# Mutational analysis of a minibinder against UPF0248 protein DRJ20_00725

The target was UPF0248 protein DRJ20_00725, from the TACK group.

Target sequence: MSRIREILNRIFWHPNEDPRNYEIVFIHRGAPNDLKVIPAWCVVKVNPGSFEYSLGGENARIPFHRIVEIRDAKSGKVVWRSPKHGSTAIFKSA

Starting binder sequence: SKEKIRRFAEKFRRWYYANKKNLHDPEELEELQEYLEPILRELGIDHLIPYLRKFFELAKKGASEKELEAAVEELIKKLEAAAQ

Co-folded model of the target and the binder:
């Protein structure tokens, strides 16, 4: 199981974790700074190489390679950061 | 703890109803089942694993949505009772 899949499954299913405490930041062309932030609670399925979310009637499947970081929603403390996107620049919040 | 069990019940219900039309891959279902069974053990509700297994066996066999929903709601009822 990939590291990202393991982290997302933990956030969503592990009894010590609450997905309401986390956010997922991913590349989304056309959004401010080409980044989108969703609450992890919006995740409805974790696939081998992607996740799916539902937010406000929007449903989408996001491949793991577009994920920039996963973080604590309140403090902003990073739980996981992409090594690939770390080389493209300091990621901008919207 | 009982809050953790209630949270699991919430997560499982949300997962089922979001995915109920896409339960077609027995390998993905088996992988999820193998991931969830240890969680029930960690929560101290091992006796509910047969109800989780019943749902996944039905899903892997391609049972109707009516049968799957009944199995899900039975499991959820047991989880909620354990959380009281």
């Amino acid at each position: 199981m990939s590291r990202i899949r393991e982290i997302l499954n933990r956030i969503f299913w592990h009894p010590n974790e609450d997905p309401r405490n986390y956010e997922i930041v991913f590349i989304h062309r056309g959004a401010p700074n080409d980044l989108k932030v969703i609450p992890a609670w919006c995740v409805v399925k974790v696939n081998p190489g992607s996740f799916e979310y539902s937010l406000g009637g929007e449903n989408a499947r996001i491949p793991f390679h577009r994920i920039v970081e996963i973080r604590d929603a309140k403090s902003g403390k990073v739980v996981w950061r992409s090594p690939k996107h770390g080389s493209t620049a300091i990621f901008k919040s919207a | 703890s009982k809050e953790k069990i209630r949270r699991f019940a919430e997560k499982f219900r949300r997962w089922y109803y979001a995915n109920k039309k896409n339960l077609h891959d027995p390998e993905e279902l088996e992988e999820l089942q193998e991931y969830l069974e240890p969680i029930l053990r960690e929560l101290g509700i091992d006796h509910l694993i047969p109800y989780l297994r019943k749902f996944f066996e039905l899903a892997k066999k391609g049972a109707s949505e009516k049968e799957l929903e009944a199995a899900v709601e039975e499991l959820i009822k047991k989880l909620e009772a354990a959380a009281q």

Every structure and binding effect described here was predicted by computation rather than measured.

## The edges at target P15 and V44

The first step, E to K at position 42 in binder helix 2, seemed neutral for predicted binding. The glutamate had rested against target P15, and the lysine kept that contact while adding a hydrogen bond to target H14. The new bond and reversed charge brought no evident net gain, so the starting design remained the current lead.

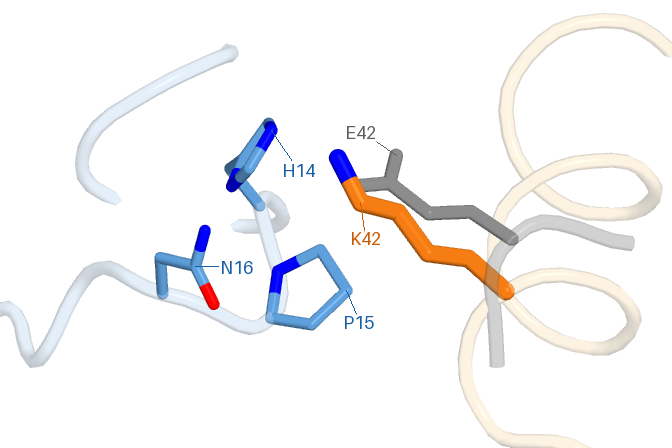
E to K at binder position 42, with the old side chain in gray, the new one in orange and target H14, P15 and N16 in blue. In every panel, a dashed line is a polar contact in that particular model; the text follows the consensus of the predictions, so the two can differ.

With A to N at position 18 in helix 1, the modelled complex appeared more stable than that of the current lead. Both side chains lay against target V44, and the differences arose elsewhere. Binder K11 gained a hydrogen bond to the backbone of target I11, binder W15 reached target F12, and binder E42 bonded to target H14. Meanwhile, binder F8 drew back from target W13, and binder Y35 lost its bond to the backbone of target R10. The benefit may have come from a resettling of the interface. This design became the current lead.

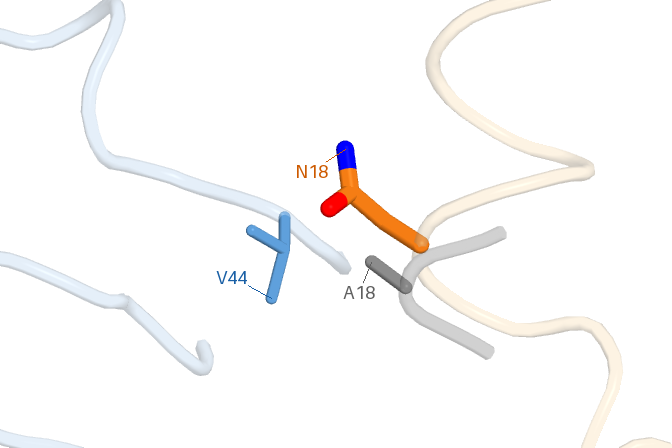
A to N at binder position 18, beside target V44.

## Nonpolar contacts around target W13 and P15

Y to V at position 35 in helix 2 rendered the binder far less potent in the prediction. The tyrosine had covered target N9 and W13, whereas valine reached only W13, and the bond from binder R7 to the backbone of target P15 also disappeared. A short, branched side chain probably could not replace the broad surface of the ring. Y35 was kept.

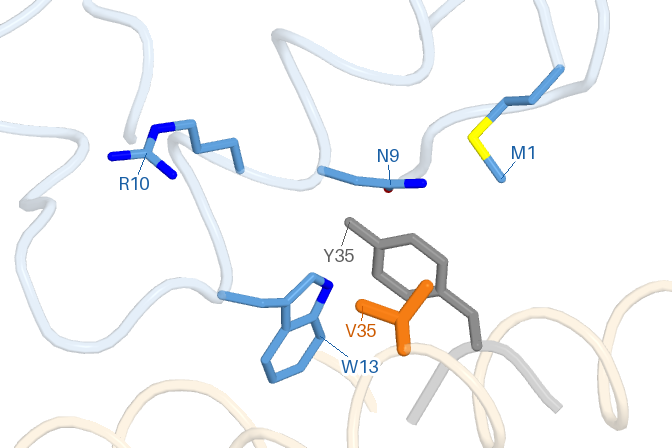
Y to V at binder position 35, with target M1, N9, R10 and W13.

As for L to D at position 43 in helix 2, the design was predicted to bind far worse. Leucine had sat against the nonpolar ring of target P15, which aspartate only grazed, and neighbouring binder E42 lost its bond to target H14. A carboxylate is costly to shield from water, and proline offers it no hydrogen-bond donor, which plausibly explains the loss. The mutation was dropped.

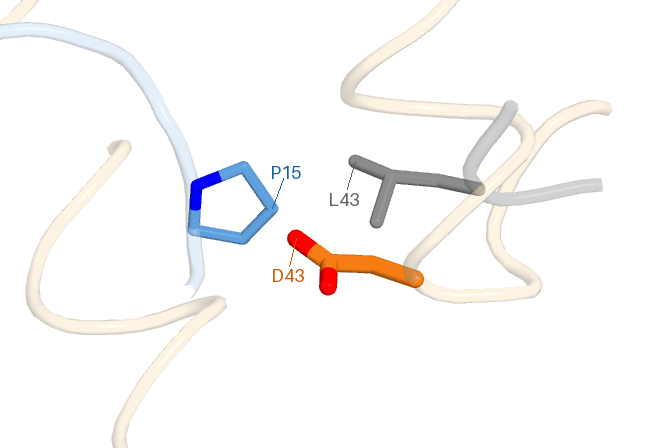
L to D at binder position 43, next to target P15.

W to I at position 15 in helix 1 gave what was computed to be a far poorer binder than the current lead. Isoleucine still touched target F12 and W13 and even added V44, although binder N19 lost contact with target K45. The wide indole ring likely filled this space better than a smaller aliphatic group with more neighbours. The binder retained W15.

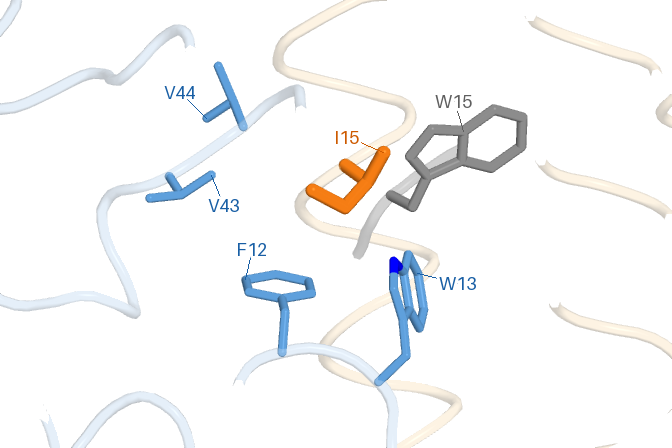
W to I at binder position 15, among target F12, W13, V43 and V44.

## Target K45 and the stretch from W13 to E17

It would seem that E to Q at position 28 in helix 2 left predicted affinity much lower. The salt bridge to target K45 gave way to a contact with target P48, and binder R14 lost a hydrogen bond to the backbone of target V43. Because glutamine is nearly the size of glutamate, the result pointed to the negative charge as the important feature. The current lead was unchanged.

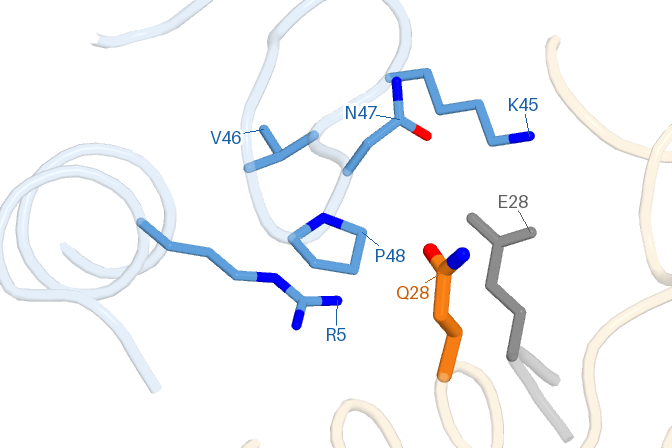
E to Q at binder position 28, with target R5, K45, V46, N47 and P48.

The next step, F to V at position 8 in helix 1, seemed to hurt modelled binding severely. Phenylalanine only brushed target W13 in the current lead, and valine made no lasting contact with the target. So small a direct loss hardly explained the outcome, though the ring may have supported the binder's own side chains around target W13. F8 stayed.

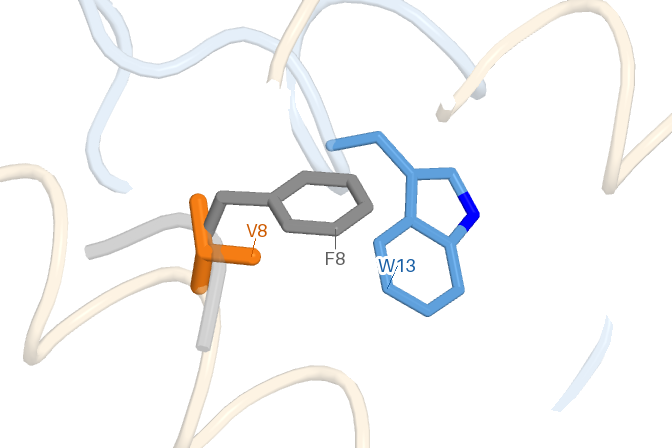
F to V at binder position 8, near target W13.

Carrying R to A at position 7 in helix 1, the complex was computed to be less stable than with the current lead. Arginine had lain along target P15 and hydrogen bonded to its backbone. Alanine did neither, and binder K11 also lost its bonds to the backbone of target I11 and H14. A long hydrogen-bond donor apparently helped to hold this target loop, and R7 was retained.

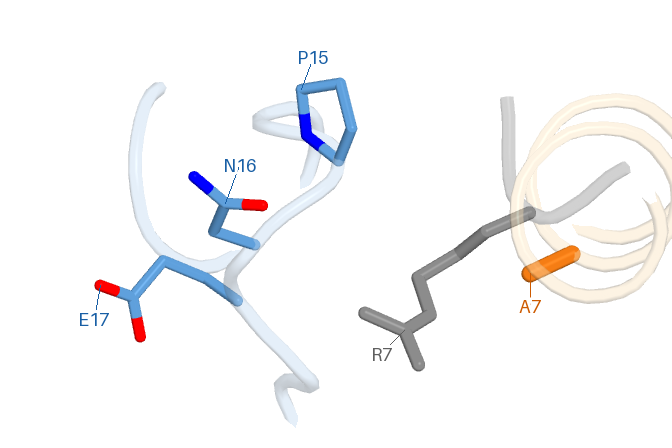
R to A at binder position 7, alongside target P15, N16 and E17.

L to R at position 32 in helix 2 sharply reduced the binder's predicted potency. Leucine had touched target W13. Arginine instead formed a hydrogen bond to target N9, but it also brought a positive charge close to target R5. Repulsion probably outweighed both that bond and a new salt bridge between binder R7 and target D18. The mutation was not carried forward.

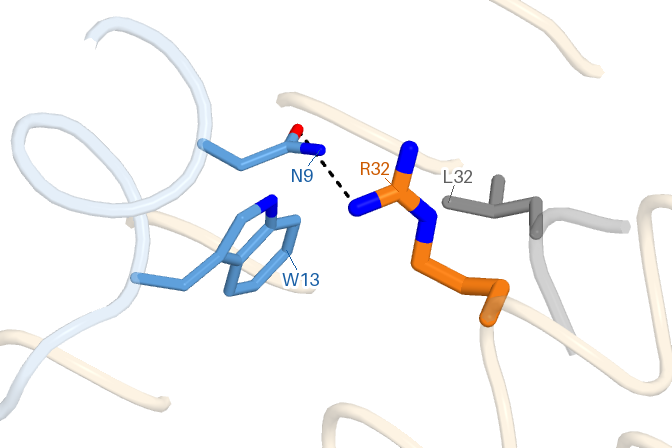
L to R at binder position 32, with target N9 and W13.

As for E to S at position 28, the design ended up with far worse computed binding. Serine, short and uncharged, lost the salt bridge to target K45 and found no stable partner in its place. As with glutamine, the bond from binder R14 to target V43 also went. This strengthened the inference that the charge pair secured this side of the interface, and E28 was kept.

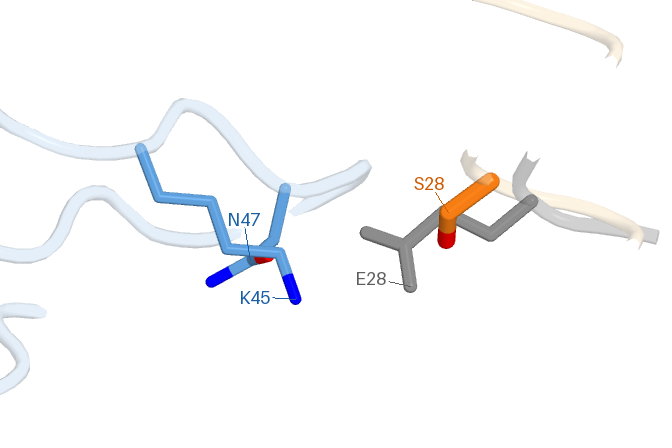
E to S at binder position 28, near target K45 and N47.

K to R at position 11 in helix 1 was predicted to make a poorer binder than the current lead. Lysine had donated hydrogen bonds to the backbone of target I11, H14 and E17 while lying against target F12 and W13. Arginine exchanged the I11 bond for one to W13 and gave up the F12 contact. Although the charge was conserved, lysine's compact ammonium group seemed to fit this cluster of carbonyls better than a flat guanidinium. K11 remained.

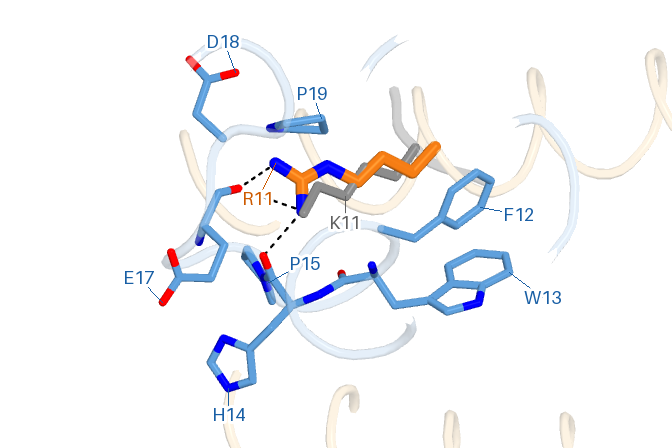
K to R at binder position 11, with target F12, W13, H14, P15, E17, D18 and P19.

## The rim at target H14, V44 and K45

E to H at position 42 appeared to leave modelled affinity much lower. In the current lead the glutamate hydrogen bonded to target H14, whereas histidine merely skimmed target P15. Binder N19 also parted from target K45. Loss of the H14 bond was a plausible cause, consistent with the earlier tolerance of lysine, which made such a bond in the starting background. The mutation was discarded.

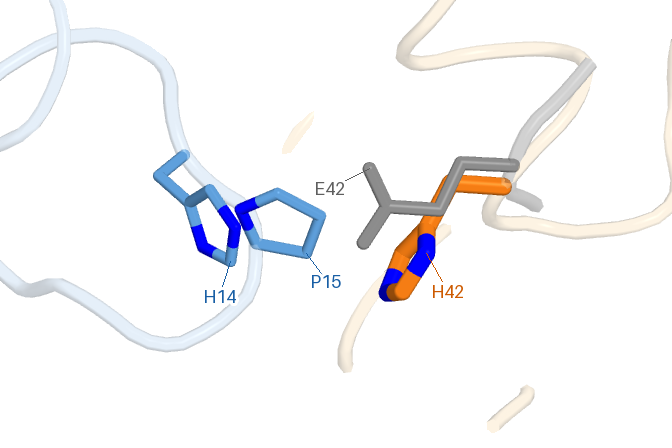
E to H at binder position 42, beside target H14 and P15.

A test of E to W at position 28 indicated serious harm to predicted binding. Tryptophan leaned against target K45 but could not pair with its charge, and the bond from binder R14 to target V43 was again absent. Small, medium and large neutral residues had now all fared badly here, suggesting that surface contact could not replace the salt bridge. E28 stayed in place.

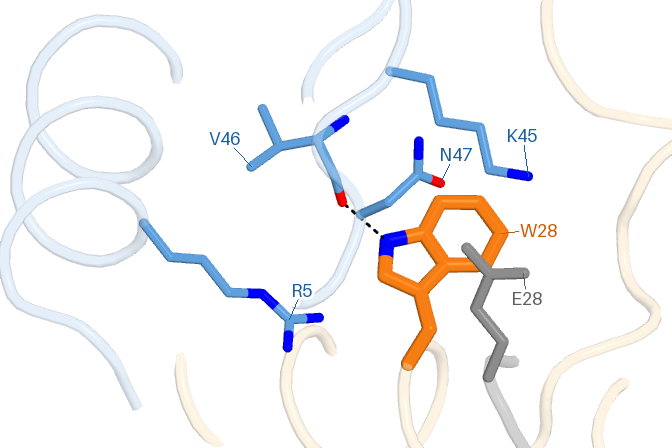
E to W at binder position 28, with target R5, K45, V46 and N47.

With N to H at position 18, the computed complex appeared far less stable than that of the current lead. Histidine touched target V44, as asparagine and alanine had, so that contact did not distinguish them. The bonds from binder K11 to target I11 and from binder R14 to target V43 were lost, perhaps because the bulkier ring altered how helix 1 sat. N18 was retained.

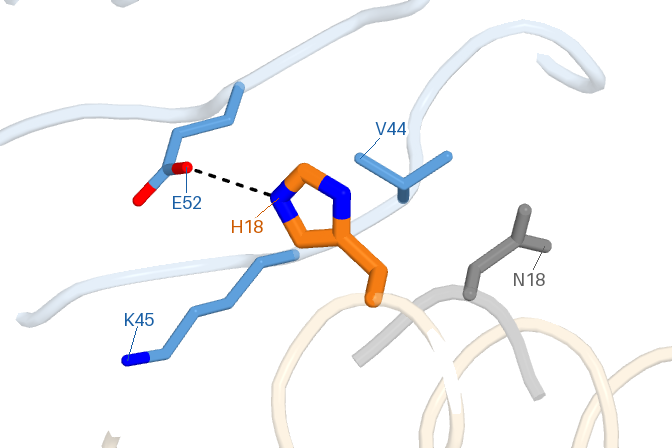
N to H at binder position 18, with target V44, K45 and E52.

E to N at position 42 rendered the binder less potent in the model. Asparagine lost the hydrogen bond to target H14 and made no persistent contact of its own. Its amide can form such bonds, but the side chain is shorter than glutamate or lysine and may have lacked the reach. The current lead stood.

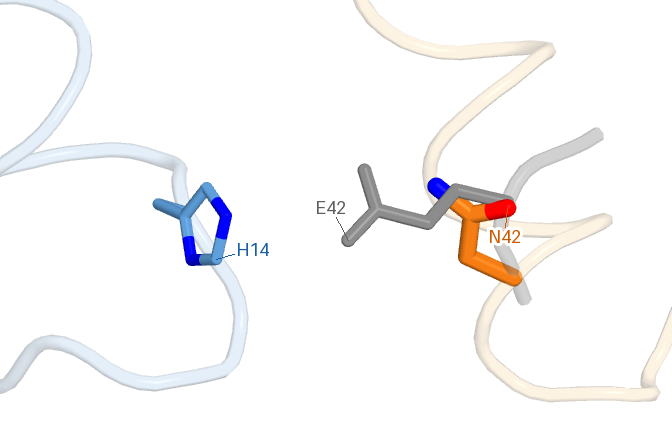
E to N at binder position 42, near target H14.

As for E to T at position 42, predicted binding ended up far worse. Threonine also missed target H14 and made only glancing contact with target P15. Its branching near the backbone is unfavourable in a helix, which may have added to the cost. Every substitution here that lacked the H14 bond had fallen behind, and E42 was kept.

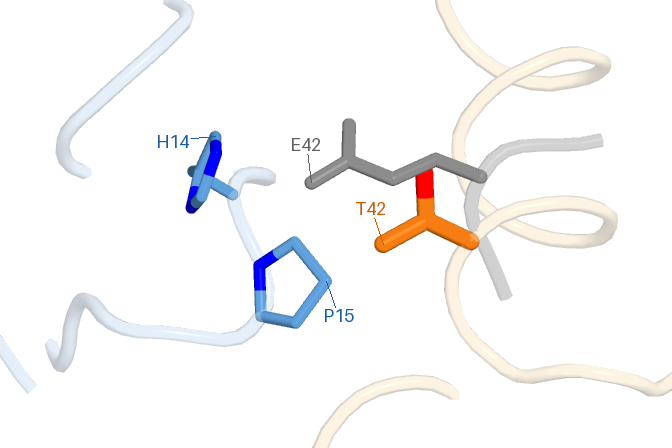
E to T at binder position 42, with target H14 and P15.

## The surroundings of target W13, and binder helix 4

L to Q at position 36 in helix 2 yielded a design expected to bind far more weakly than the current lead. Both residues contacted target W13, but with glutamine, binder W15 lost target F12 and binder K11 lost its bond to target I11. A polar amide was probably a poor substitute for leucine in the nonpolar lining around the target's indole ring. L36 remained.

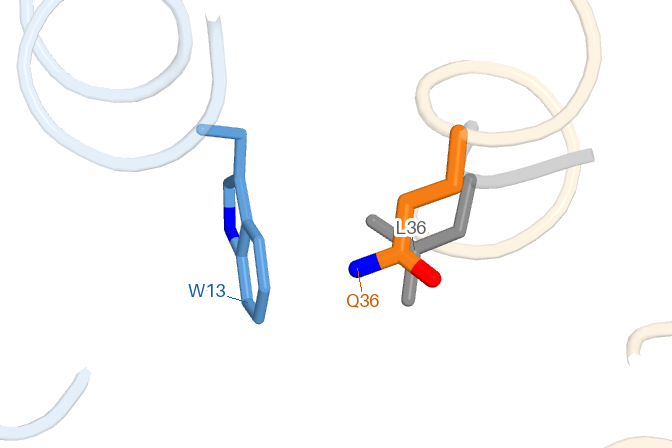
L to Q at binder position 36, beside target W13.

It would seem that L to D at position 32 left predicted affinity higher. Aspartate gave up leucine's contact with target W13 and had no consistent partner of its own. Elsewhere, binder Y35 regained its bond to the backbone of target R10, and binder E28 added a contact with target P48. Arginine at this position had also lost W13, but had approached target R5 and fared far worse. The contrast suggested that negative charge suited this basic part of the target, even without a direct salt bridge. This design, carrying N18 and D32, became the current lead.

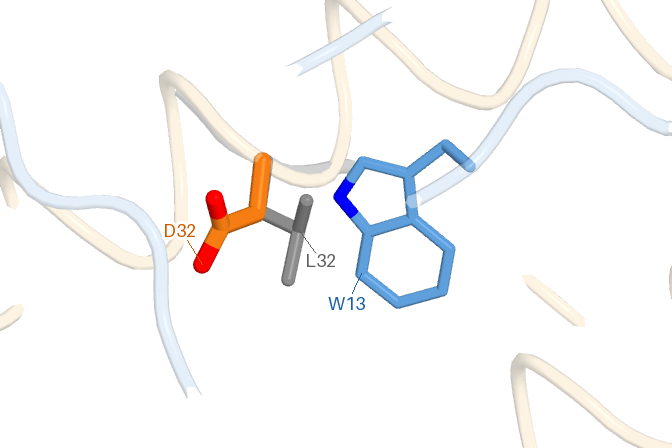
L to D at binder position 32, near target W13.

E to Q at position 65 in helix 4 seemed to hurt computed binding greatly. Neither residue engaged the target in any sustained way, so the contacts did not explain the result. An effect on the binder's fold or overall charge was possible but unconfirmed. The mutation was dropped.

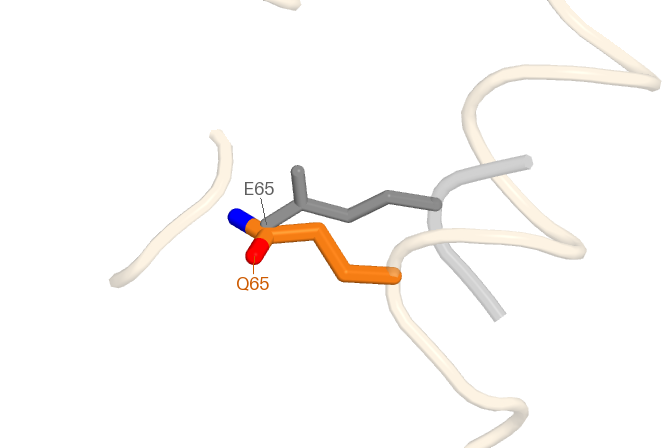
E to Q at binder position 65, with no target residue close enough to be drawn.

## The interface as a whole

The best design combined A to N at position 18 with L to D at position 32. It was predicted to bind far better than the starting design, and its interface was modelled with confidence.

Final binder sequence: SKEKIRRFAEKFRRWYYNNKKNLHDPEELEEDQEYLEPILRELGIDHLIPYLRKFFELAKKGASEKELEAAVEELIKKLEAAAQ

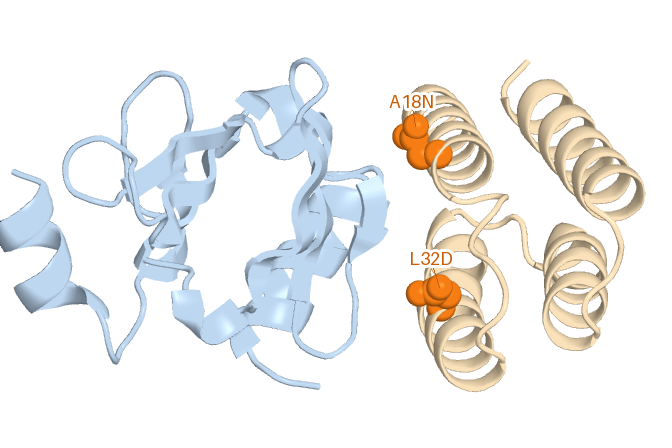
The whole final complex, with the target in pale blue, the binder in pale orange and the changed side chains, N18 and D32, as orange spheres.

The predictions favoured a binder that surrounded target W13 with aromatic and aliphatic side chains (binder F12, W15, Y35, L36 and I39) and covered target P15 with nonpolar ones (binder I39 and L43). Around this core, they preferred lysine at position 11 and arginine at position 7 for bonding to the target backbone, glutamate at position 28 opposite target K45, and a long polar residue at position 42 able to reach target H14. Asparagine was the best residue tried at position 18, and aspartate at position 32. Binder K4, R14, N19 and E31 supplied further polar contacts but, like F12 and I39, were never varied.

The predictions disfavoured shrinking the aromatic residues at binder positions 8, 15 and 35, placing polar groups at 36 or 43, neutralising 28, enlarging 18 to histidine, and putting a positive charge at 32 near target R5. The losses at binder F8 and E65 also cautioned against treating a residue as free to change simply because it had little or no contact with the target.